Nanobody variants against a putative cold-shock DNA-binding protein

Target sequence: MFRLNADQGLKGLFIYTIFYFFMATGKVKWFNTQKGFGFIVQEDNKDLFVHFKDVLGGIESLKENDIVEFEVAEGRKGLQAVNVKKV

Starting nanobody: EVQLVESGGGLVQPGGSLRLSCAASGYDFEWSYMSWVRQAPGKGLEWVATIYPNGGKIDYVDSVQGRFTISRDNAKKSLYLQMNSLRAEDTAVYYCARVLKGVSLRPVKITKRGQGTLVTVSS

This is the structural model for those sequences.
Amino acid sequence: MFRLNADQGLKGLFIYTIFYFFMATGKVKWFNTQKGFGFIVQEDNKDLFVHFKDVLGGIESLKENDIVEFEVAEGRKGLQAVNVKKV
Amino acid sequence: EVQLVESGGGLVQPGGSLRLSCAASGYDFEWSYMSWVRQAPGKGLEWVATIYPNGGKIDYVDSVQGRFTISRDNAKKSLYLQMNSLRAEDTAVYYCARVLKGVSLRPVKITKRGQGTLVTVSS
């Protein structure tokens, strides 16, 4: 079994159907439903921006201290969380 | 220091039951997907079950579905495996594991596991 992450890139990928990667997890630091965005803190204590459109289940599905799963993507102002869901 | 300590293994007859426990320390247990994995004599590791950080979703390998129940108590930082209707083929060392997963609940990487606890199912 091999894994894909930023450190390893796509090295060793031969058949796309057996290529695996893992999802990120973090804790909701705060989420402002009126402004439509918030932040997730990861294990390295760095904040990661999340926009409400990237929250699966909609704006009301996240609360402070929820544990969430997500992907990290490049946005217009840097890295952000996408496909965010409560886990 | 992350530690996972399994307990509750032993010798049991076919059809019997055992409950395994795992005490976790040294990290935020409630952030992690947790799994049970097992290794039968002379075999590789086999995934048994995975549970969400919040306990809200669970999956099992087909061979234990309906017989084993994974659960967790985040306040006690503990993971459990209730094993019912045990069979000889369930004989293995069982490991509690902190894991990373892809899209399914089958883990793609074990980031920490304990020393294991031996379950022997024999007449």
């Amino acid at each position: 079994m091999f894994r894909l992450n930023a450190d390893q890139g796509l090295k060793g990928l031969f058949i796309y159907t057996i290529f695996y990667f893992f999802m990120a997890t973090g804790k909701v630091k705060w989420f402002n439903t009126q402004k439509g965005f918030g932040f997730i803190v990861q294990e390295d204590n760095k904040d990661l921006f999340v926009h409400f459109k990237d929250v699966l289940g909609g704006i009301e599905s996240l609360k402070e201290n929820d544990i969430v799963e997500f992907e990290v993507a490049e946005g217009r102002k840097g890295l952000q969380a996408v496909n965010v869901k409560k886990v | 220091e992350v530690q996972l300590v399994e307990s509750g293994g032993g010798l049991v007859q076919p059809g019997g039951s055992l409950r395994l426990s795992c005490a976790a320390s040294g990290y935020d247990f409630e952030w992690s997907y947790m799994s049970w994995v097992r290794q039968a004599p002379g075999k590789g590791l086999e995934w048994v079950a995975t549970i969400y950080p919040n306990g809200g979703k669970i999956d099992y390998v087909d061979s234990v579905q309906g017989r084993f129940t994974i659960s967790r108590d985040n306040a006690k930082k503990s993971l459990y495996l209730q094993m019912n209707s045990l069979r000889a083929e369930d004989t293995a060392v069982y490991y509690c594991a902190r894991v990373l997963k892809g899209v399914s609940l089958r883990p793609v990487k074990i980031t920490k596991r304990g020393q294991g606890t031996l379950v022997t199912v024999s007449s």

The site on this putative cold-shock DNA-binding protein combines strand residues A24–K27, V41, Q42, N45, I67, E69 and K85 with loop residues F21–M23, E43 and V87. All structures and outcomes here are computed, not measured. Numbering is sequential along each chain rather than by an antibody scheme, and residues are the nanobody's unless assigned to the target. The baseline is the best design so far.

1. How does L100V/K101L in CDR3 compare with the starting design? Prediction: It scores below the start, which remains the baseline. The replacements shorten one hydrophobic side chain and remove a positive charge, but neither design docks reliably enough for contacts to explain the result.

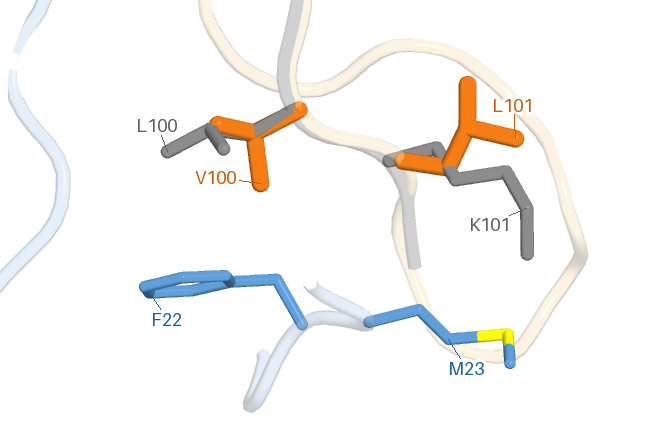
L100V/K101L, with old side chains gray, new ones orange and target F22 and M23 blue, and the old binder laid onto the new pose. Throughout, dashed lines are the polar contacts of just the one model drawn; only those that persist from model to model count as bonds in the text.

2. What does K109R in CDR3 do? Prediction: It is expected to reduce affinity, so K109 stays. Arginine keeps the charge in a broader group, and with both poses uncertain, the cause is unclear.

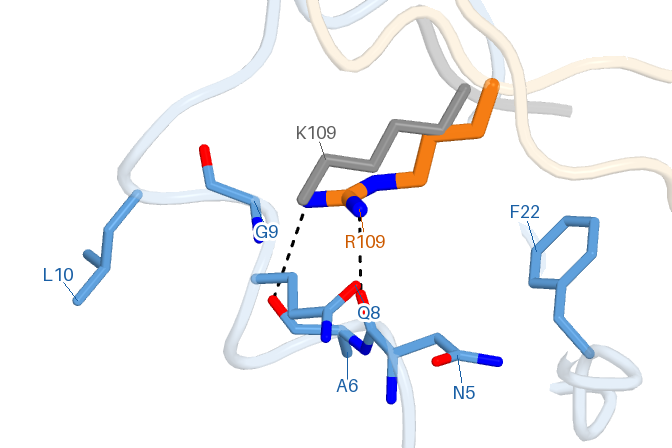
K109R near target Q8, L10 and F22, with the old binder laid onto the new pose.

3. How does W31V/L100G/K101P/G102T fare? Prediction: It comes out behind and is dropped. CDR1 loses a large aromatic ring, while glycine and proline redistribute flexibility in CDR3. There is no dependable pose to show which change matters.

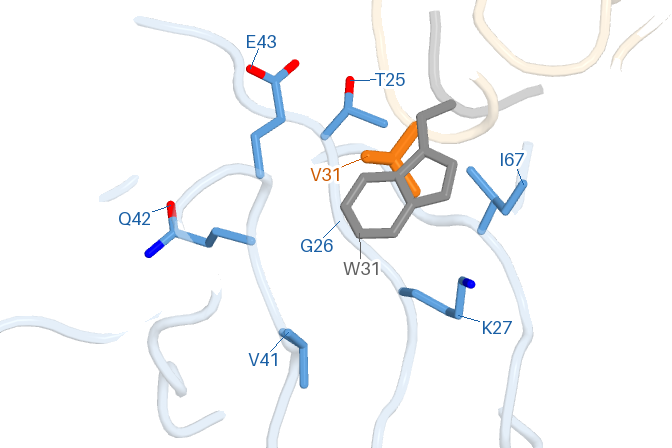
W31V beside target T25–K27, V41–E43 and I67.

4. What is the effect of K101W alone? Prediction: The variant scores below the baseline, and K101 is retained. A bulky ring replaces a flexible, charged side chain in CDR3, but the nanobody's placement remains too uncertain to interpret.

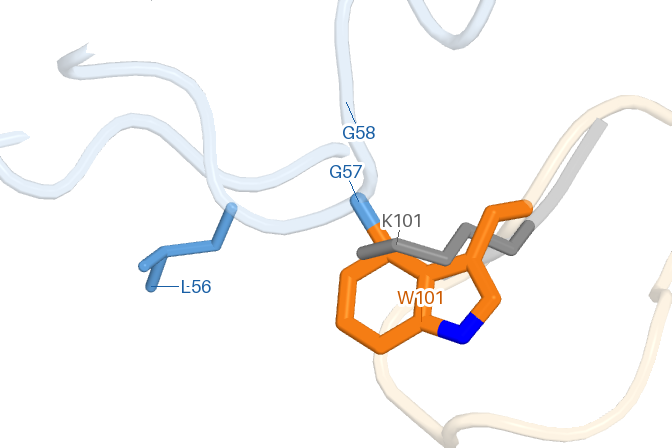
K101W near target L56, G57 and G58, with the old binder laid onto the new pose.

5. What follows from P107F in CDR3? Prediction: It is expected to enhance affinity and becomes the baseline. The nanobody now takes a defined pose, although F107 only grazes target F22. So little contact hardly explains the gain; removing proline's backbone constraint may let the loop settle differently.

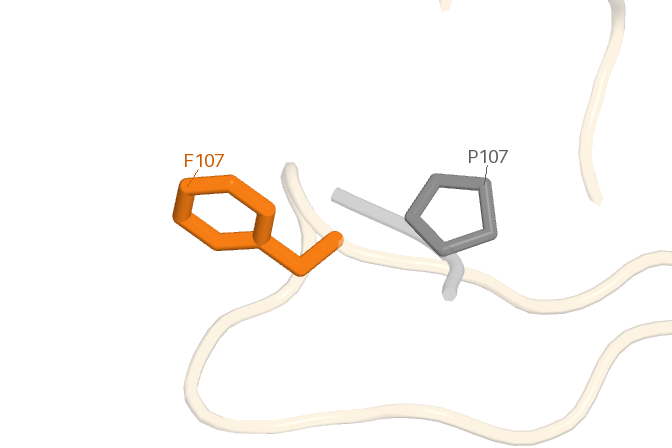
P107F, with the old binder laid onto the new pose and no target residue near enough to draw.

6. How does D28R/W31I/Y52Q/L100R, spanning all three CDRs, compare? Prediction: It scores far above the baseline and is carried forward. Where D28 has no lasting contact, R28 lies against target V41, E43 and N45, hydrogen bonding to N45 and, backbone to backbone, to E43, despite the like charge of target K27 nearby. R100 extends leucine's contact with target F22 to M23 and A24.

I31 keeps the backbone hydrogen bond to target T25 but loses target V41, Q42 and I67, while Q52 rests on target V87 as tyrosine does. Elsewhere, E30 gains a salt bridge to target K27 and S32 a hydrogen bond to target E43, but P53 and N54 lose contacts with target V87. The arginines' reach plausibly helps, though this trial isolates no single replacement.

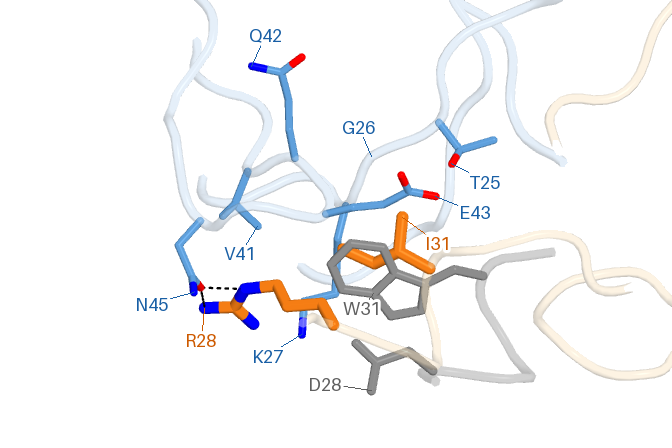
D28R/W31I among target T25–K27, V41–E43 and N45.

7. Where does Y27R/F107I rank? Prediction: It comes out behind, leaving the baseline unchanged. In CDR1, Y27's packing against target E43 gives way to a glancing contact with target N45. Neighboring R28 gains a salt bridge to target E43 but loses their backbone pairing and its contact with target V41. I107 packs against target Y20 and F22, so the cost may lie in CDR1, though the two effects cannot be separated.

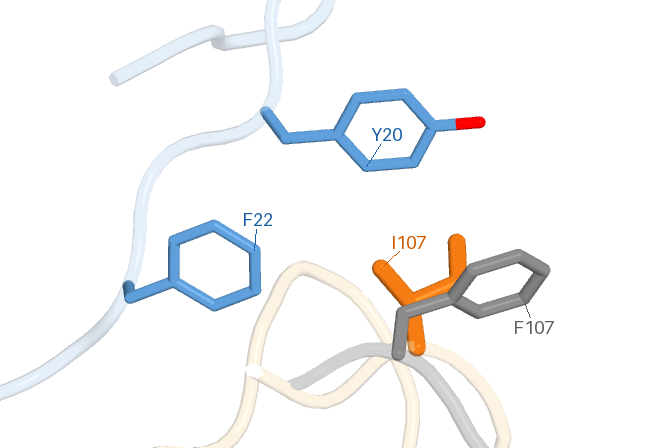
F107I beside target Y20 and F22.

8. What does Y27F/R28N/S32I/V103R do? Prediction: It is expected to reduce affinity and is set aside. F27 loses tyrosine's contact with target E43, and I32 merely packs against that residue where serine forms a hydrogen bond. N28 bonds to target N45 and the Q42 and E43 backbone, but lacks arginine's packing. R103 skims target F19 as well as F21. Although R100 gains a salt bridge to target E43, removing two hydroxyls near that carboxylate may be unfavorable.

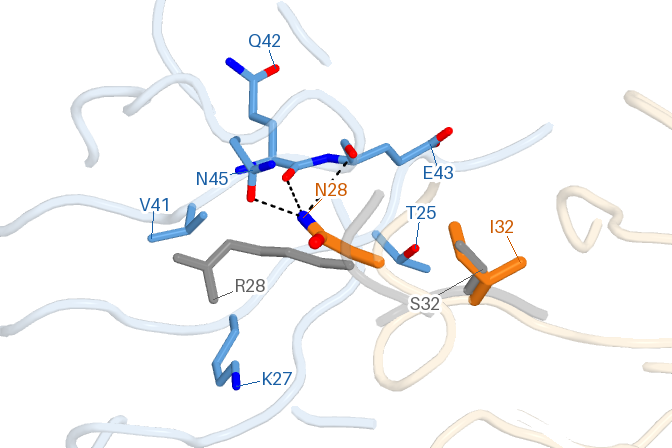
R28N/S32I near target K27, Q42, E43 and N45.

9. How does R28L/I31Y/Q52N/V108F fare? Prediction: It scores far below the baseline and is discarded. No reliable pose remains. Leucine cannot supply a side-chain hydrogen bond near target N45, and asparagine has less reach toward target V87. Rings add bulk at position 31, by target T25–K27, and at 108, by target F22. Any of these could contribute.

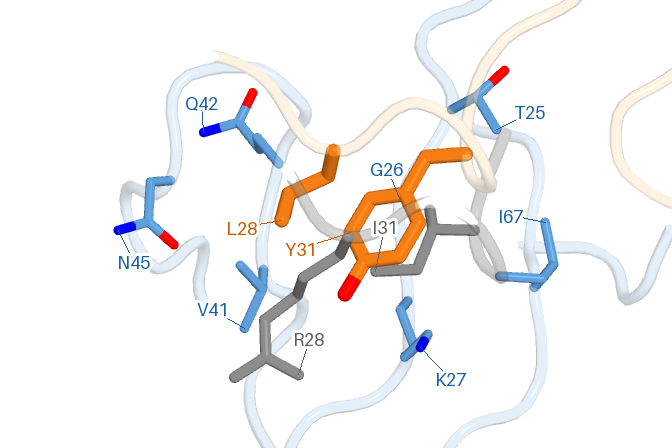
R28L/I31Y near target T25–K27, V41, N45 and I67.

10. What happens with R100V alone? Prediction: A large reduction in affinity is expected, so R100 stays. Arginine lies along target F22, M23 and A24, whereas valine reaches only F22. This stretch appears to suit a long side chain with a polar tip better than a compact hydrophobic one.

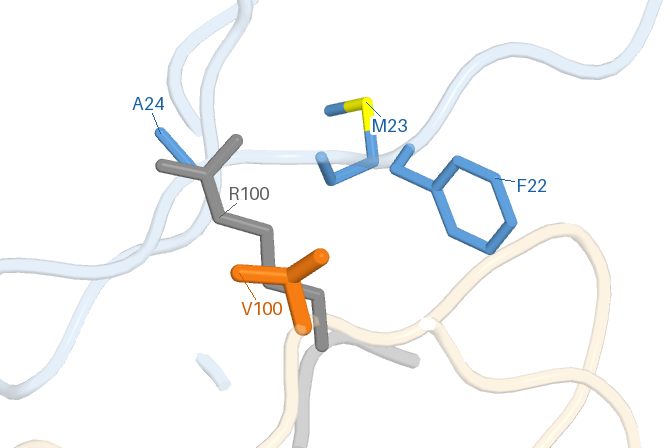
R100V beside target F22, M23 and A24.

11. How does I31W/S32K in CDR1 compare? Prediction: It comes out ahead and becomes the baseline. The restored tryptophan keeps the backbone hydrogen bond to target T25 and spreads beyond target G26, K27 and E43 onto V41, Q42 and I67. K32 replaces serine's hydrogen bond to target E43 with packing and a salt bridge.

R28 moves away from target K27 and V41 and bonds differently to the target E43 backbone, while P53 and N54 regain contacts with target V87. Broader packing and complementary charge probably both help, but their shares are unknown.

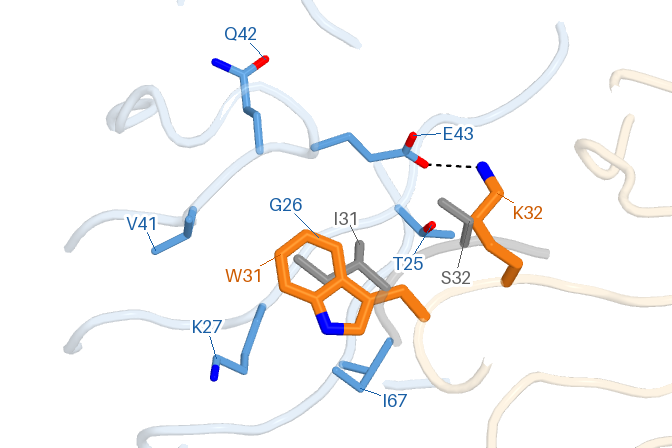
I31W/S32K among target T25–K27, V41–E43 and I67.

12. What follows from N54W/K101W? Prediction: The pair scores far below the baseline and is not kept. In the baseline, N54 in CDR2 hydrogen bonds to the target V87 backbone, while K101 pairs its backbone with target M23 and forms a salt bridge with target E69. With two tryptophans the pose becomes uncertain, perhaps because large rings disrupt these polar contacts.

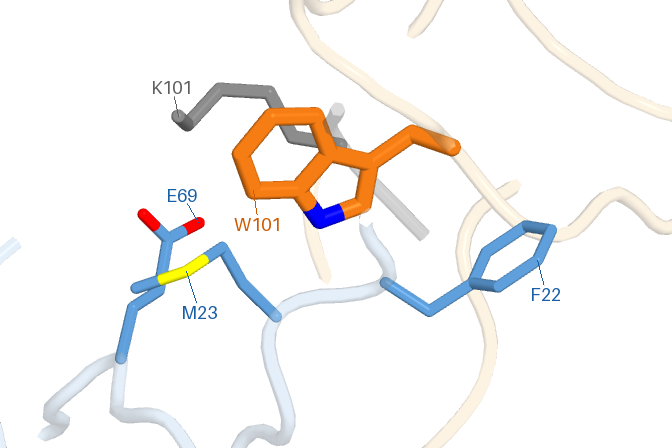
K101W near target F22, M23 and E69.

13. Where does K57H/K101L/G102R/F107Y rank? Prediction: It comes out far behind, and the baseline stands. Histidine could ease the repulsion between K57 and target K85, but leucine cannot form K101's salt bridge to target E69. Arginine adds bulk where G102 brushes target F21–M23, and Y107 adds a hydroxyl near target F22. The variant has no settled pose, so lost charge pairing and crowding are only possible causes.

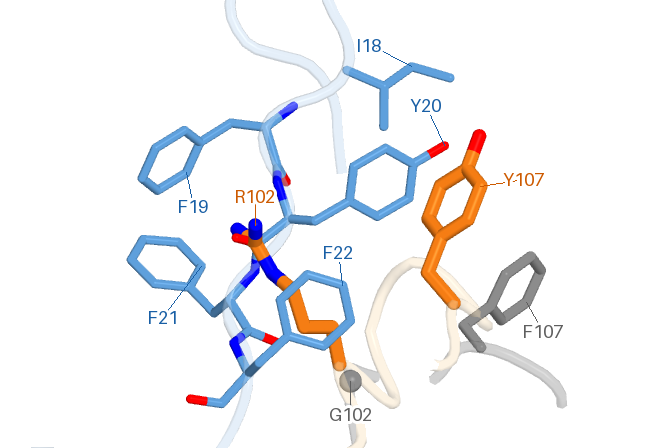
G102R/F107Y near target I18–F22, with the variant laid onto the earlier design's pose.

14. What does P53I/R100I/G102I/K109Y do? Prediction: It is expected to reduce affinity greatly and is dropped. In the baseline, P53 sits against target I67 and V87, R100 hydrogen bonds to the target F22 and M23 backbone, and K109 lies on target F22. The variant cannot be placed with confidence. Losing arginine's polar tip fits the R100V result, though the other replacements, including a branched side chain at G102, may also matter.

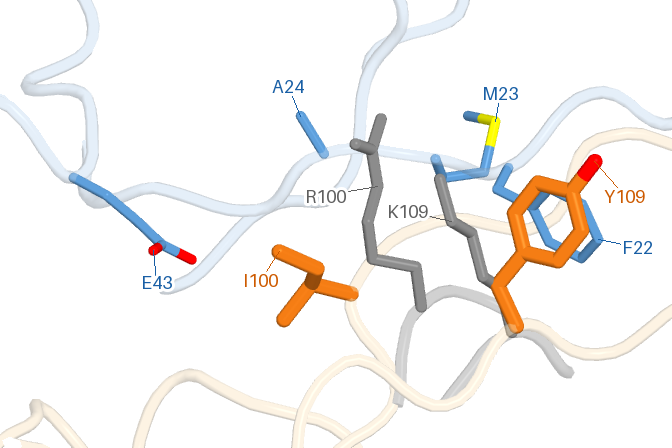
R100I/K109Y near target F22–A24 and E43, with the variant laid onto the earlier design's pose.

15. What is the effect of Y33E in CDR1? Prediction: It scores far below the baseline, so Y33 stays. Tyrosine rests against target T25 and hydrogen bonds to target E69; with glutamate, no dependable pose is found. The replacement probably both removes ring packing and brings two negative charges together.

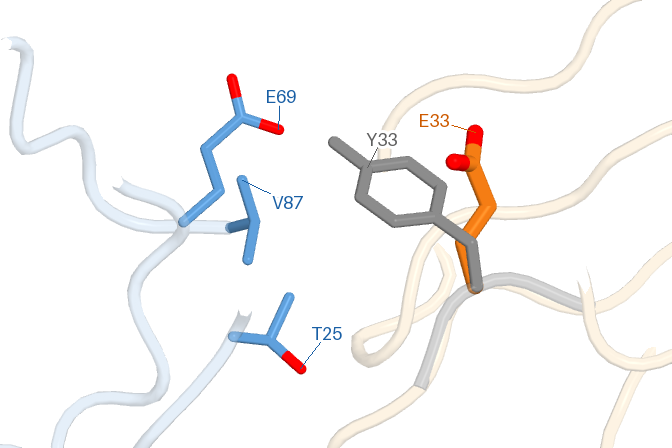
Y33E near target T25, E69 and V87, with the variant laid onto the earlier design's pose.

16. How does K109Y fare alone? Prediction: It comes out behind and is not adopted. Tyrosine keeps lysine's contact with target F22 and adds target I18, while R100 picks up target F19. These added contacts do not explain the lower rank.

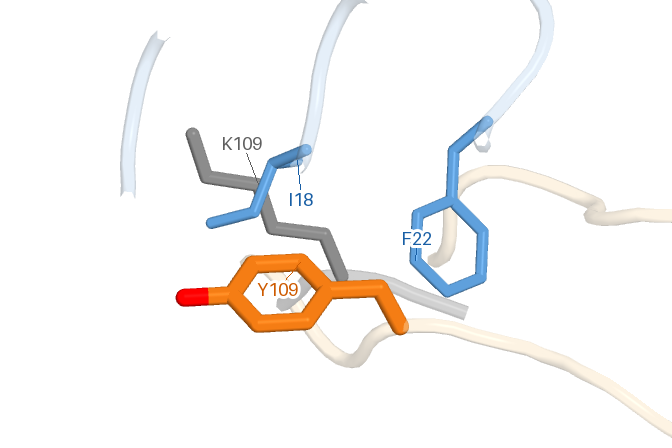
K109Y beside target I18 and F22.

The best design overall comes from trial 11. It carries D28R/S32K/Y52Q/L100R/P107F, scores far above the start and has a confidently predicted interface.

Final nanobody: EVQLVESGGGLVQPGGSLRLSCAASGYRFEWKYMSWVRQAPGKGLEWVATIQPNGGKIDYVDSVQGRFTISRDNAKKSLYLQMNSLRAEDTAVYYCARVRKGVSLRFVKITKRGQGTLVTVSS

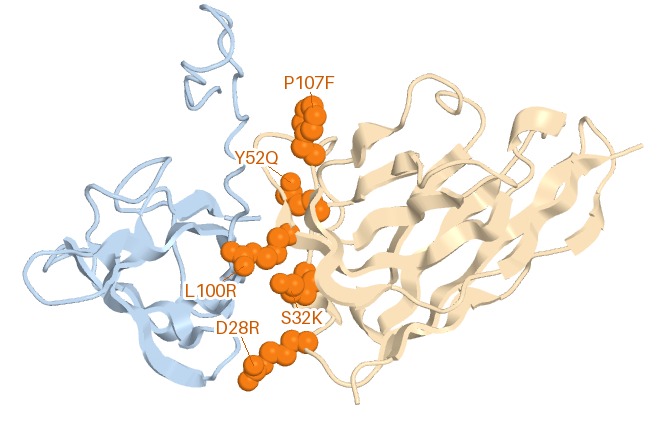
The final complex, with the target pale blue, the nanobody pale orange and side chains that differ from the start as orange spheres.

The predictions favor a binder that covers the target's strands with CDR1. That means a broad aromatic W31 over target G26, K27, V41 and I67, a positive K32 beside target E43, a long hydrogen-bonding R28 at target E43 and N45, and Y33 offering its ring to target T25 and its hydroxyl to target E69. In CDR2, the modestly sized Q52, P53 and N54 meet target V87. In CDR3, the long, polar R100 follows the target F22–M23 backbone and the positive K101 pairs with target E69.

Single replacements give the firmest support to Y33 and R100. They also favor phenylalanine over proline at 107 and lysine over arginine or tyrosine at 109, for reasons the contacts leave open. The other preferences rest mostly on combined changes. The predictions argue against an acid at 33, a short hydrophobic side chain at 100, losing the charge at 101 and, more tentatively, added bulk at 54 or 102.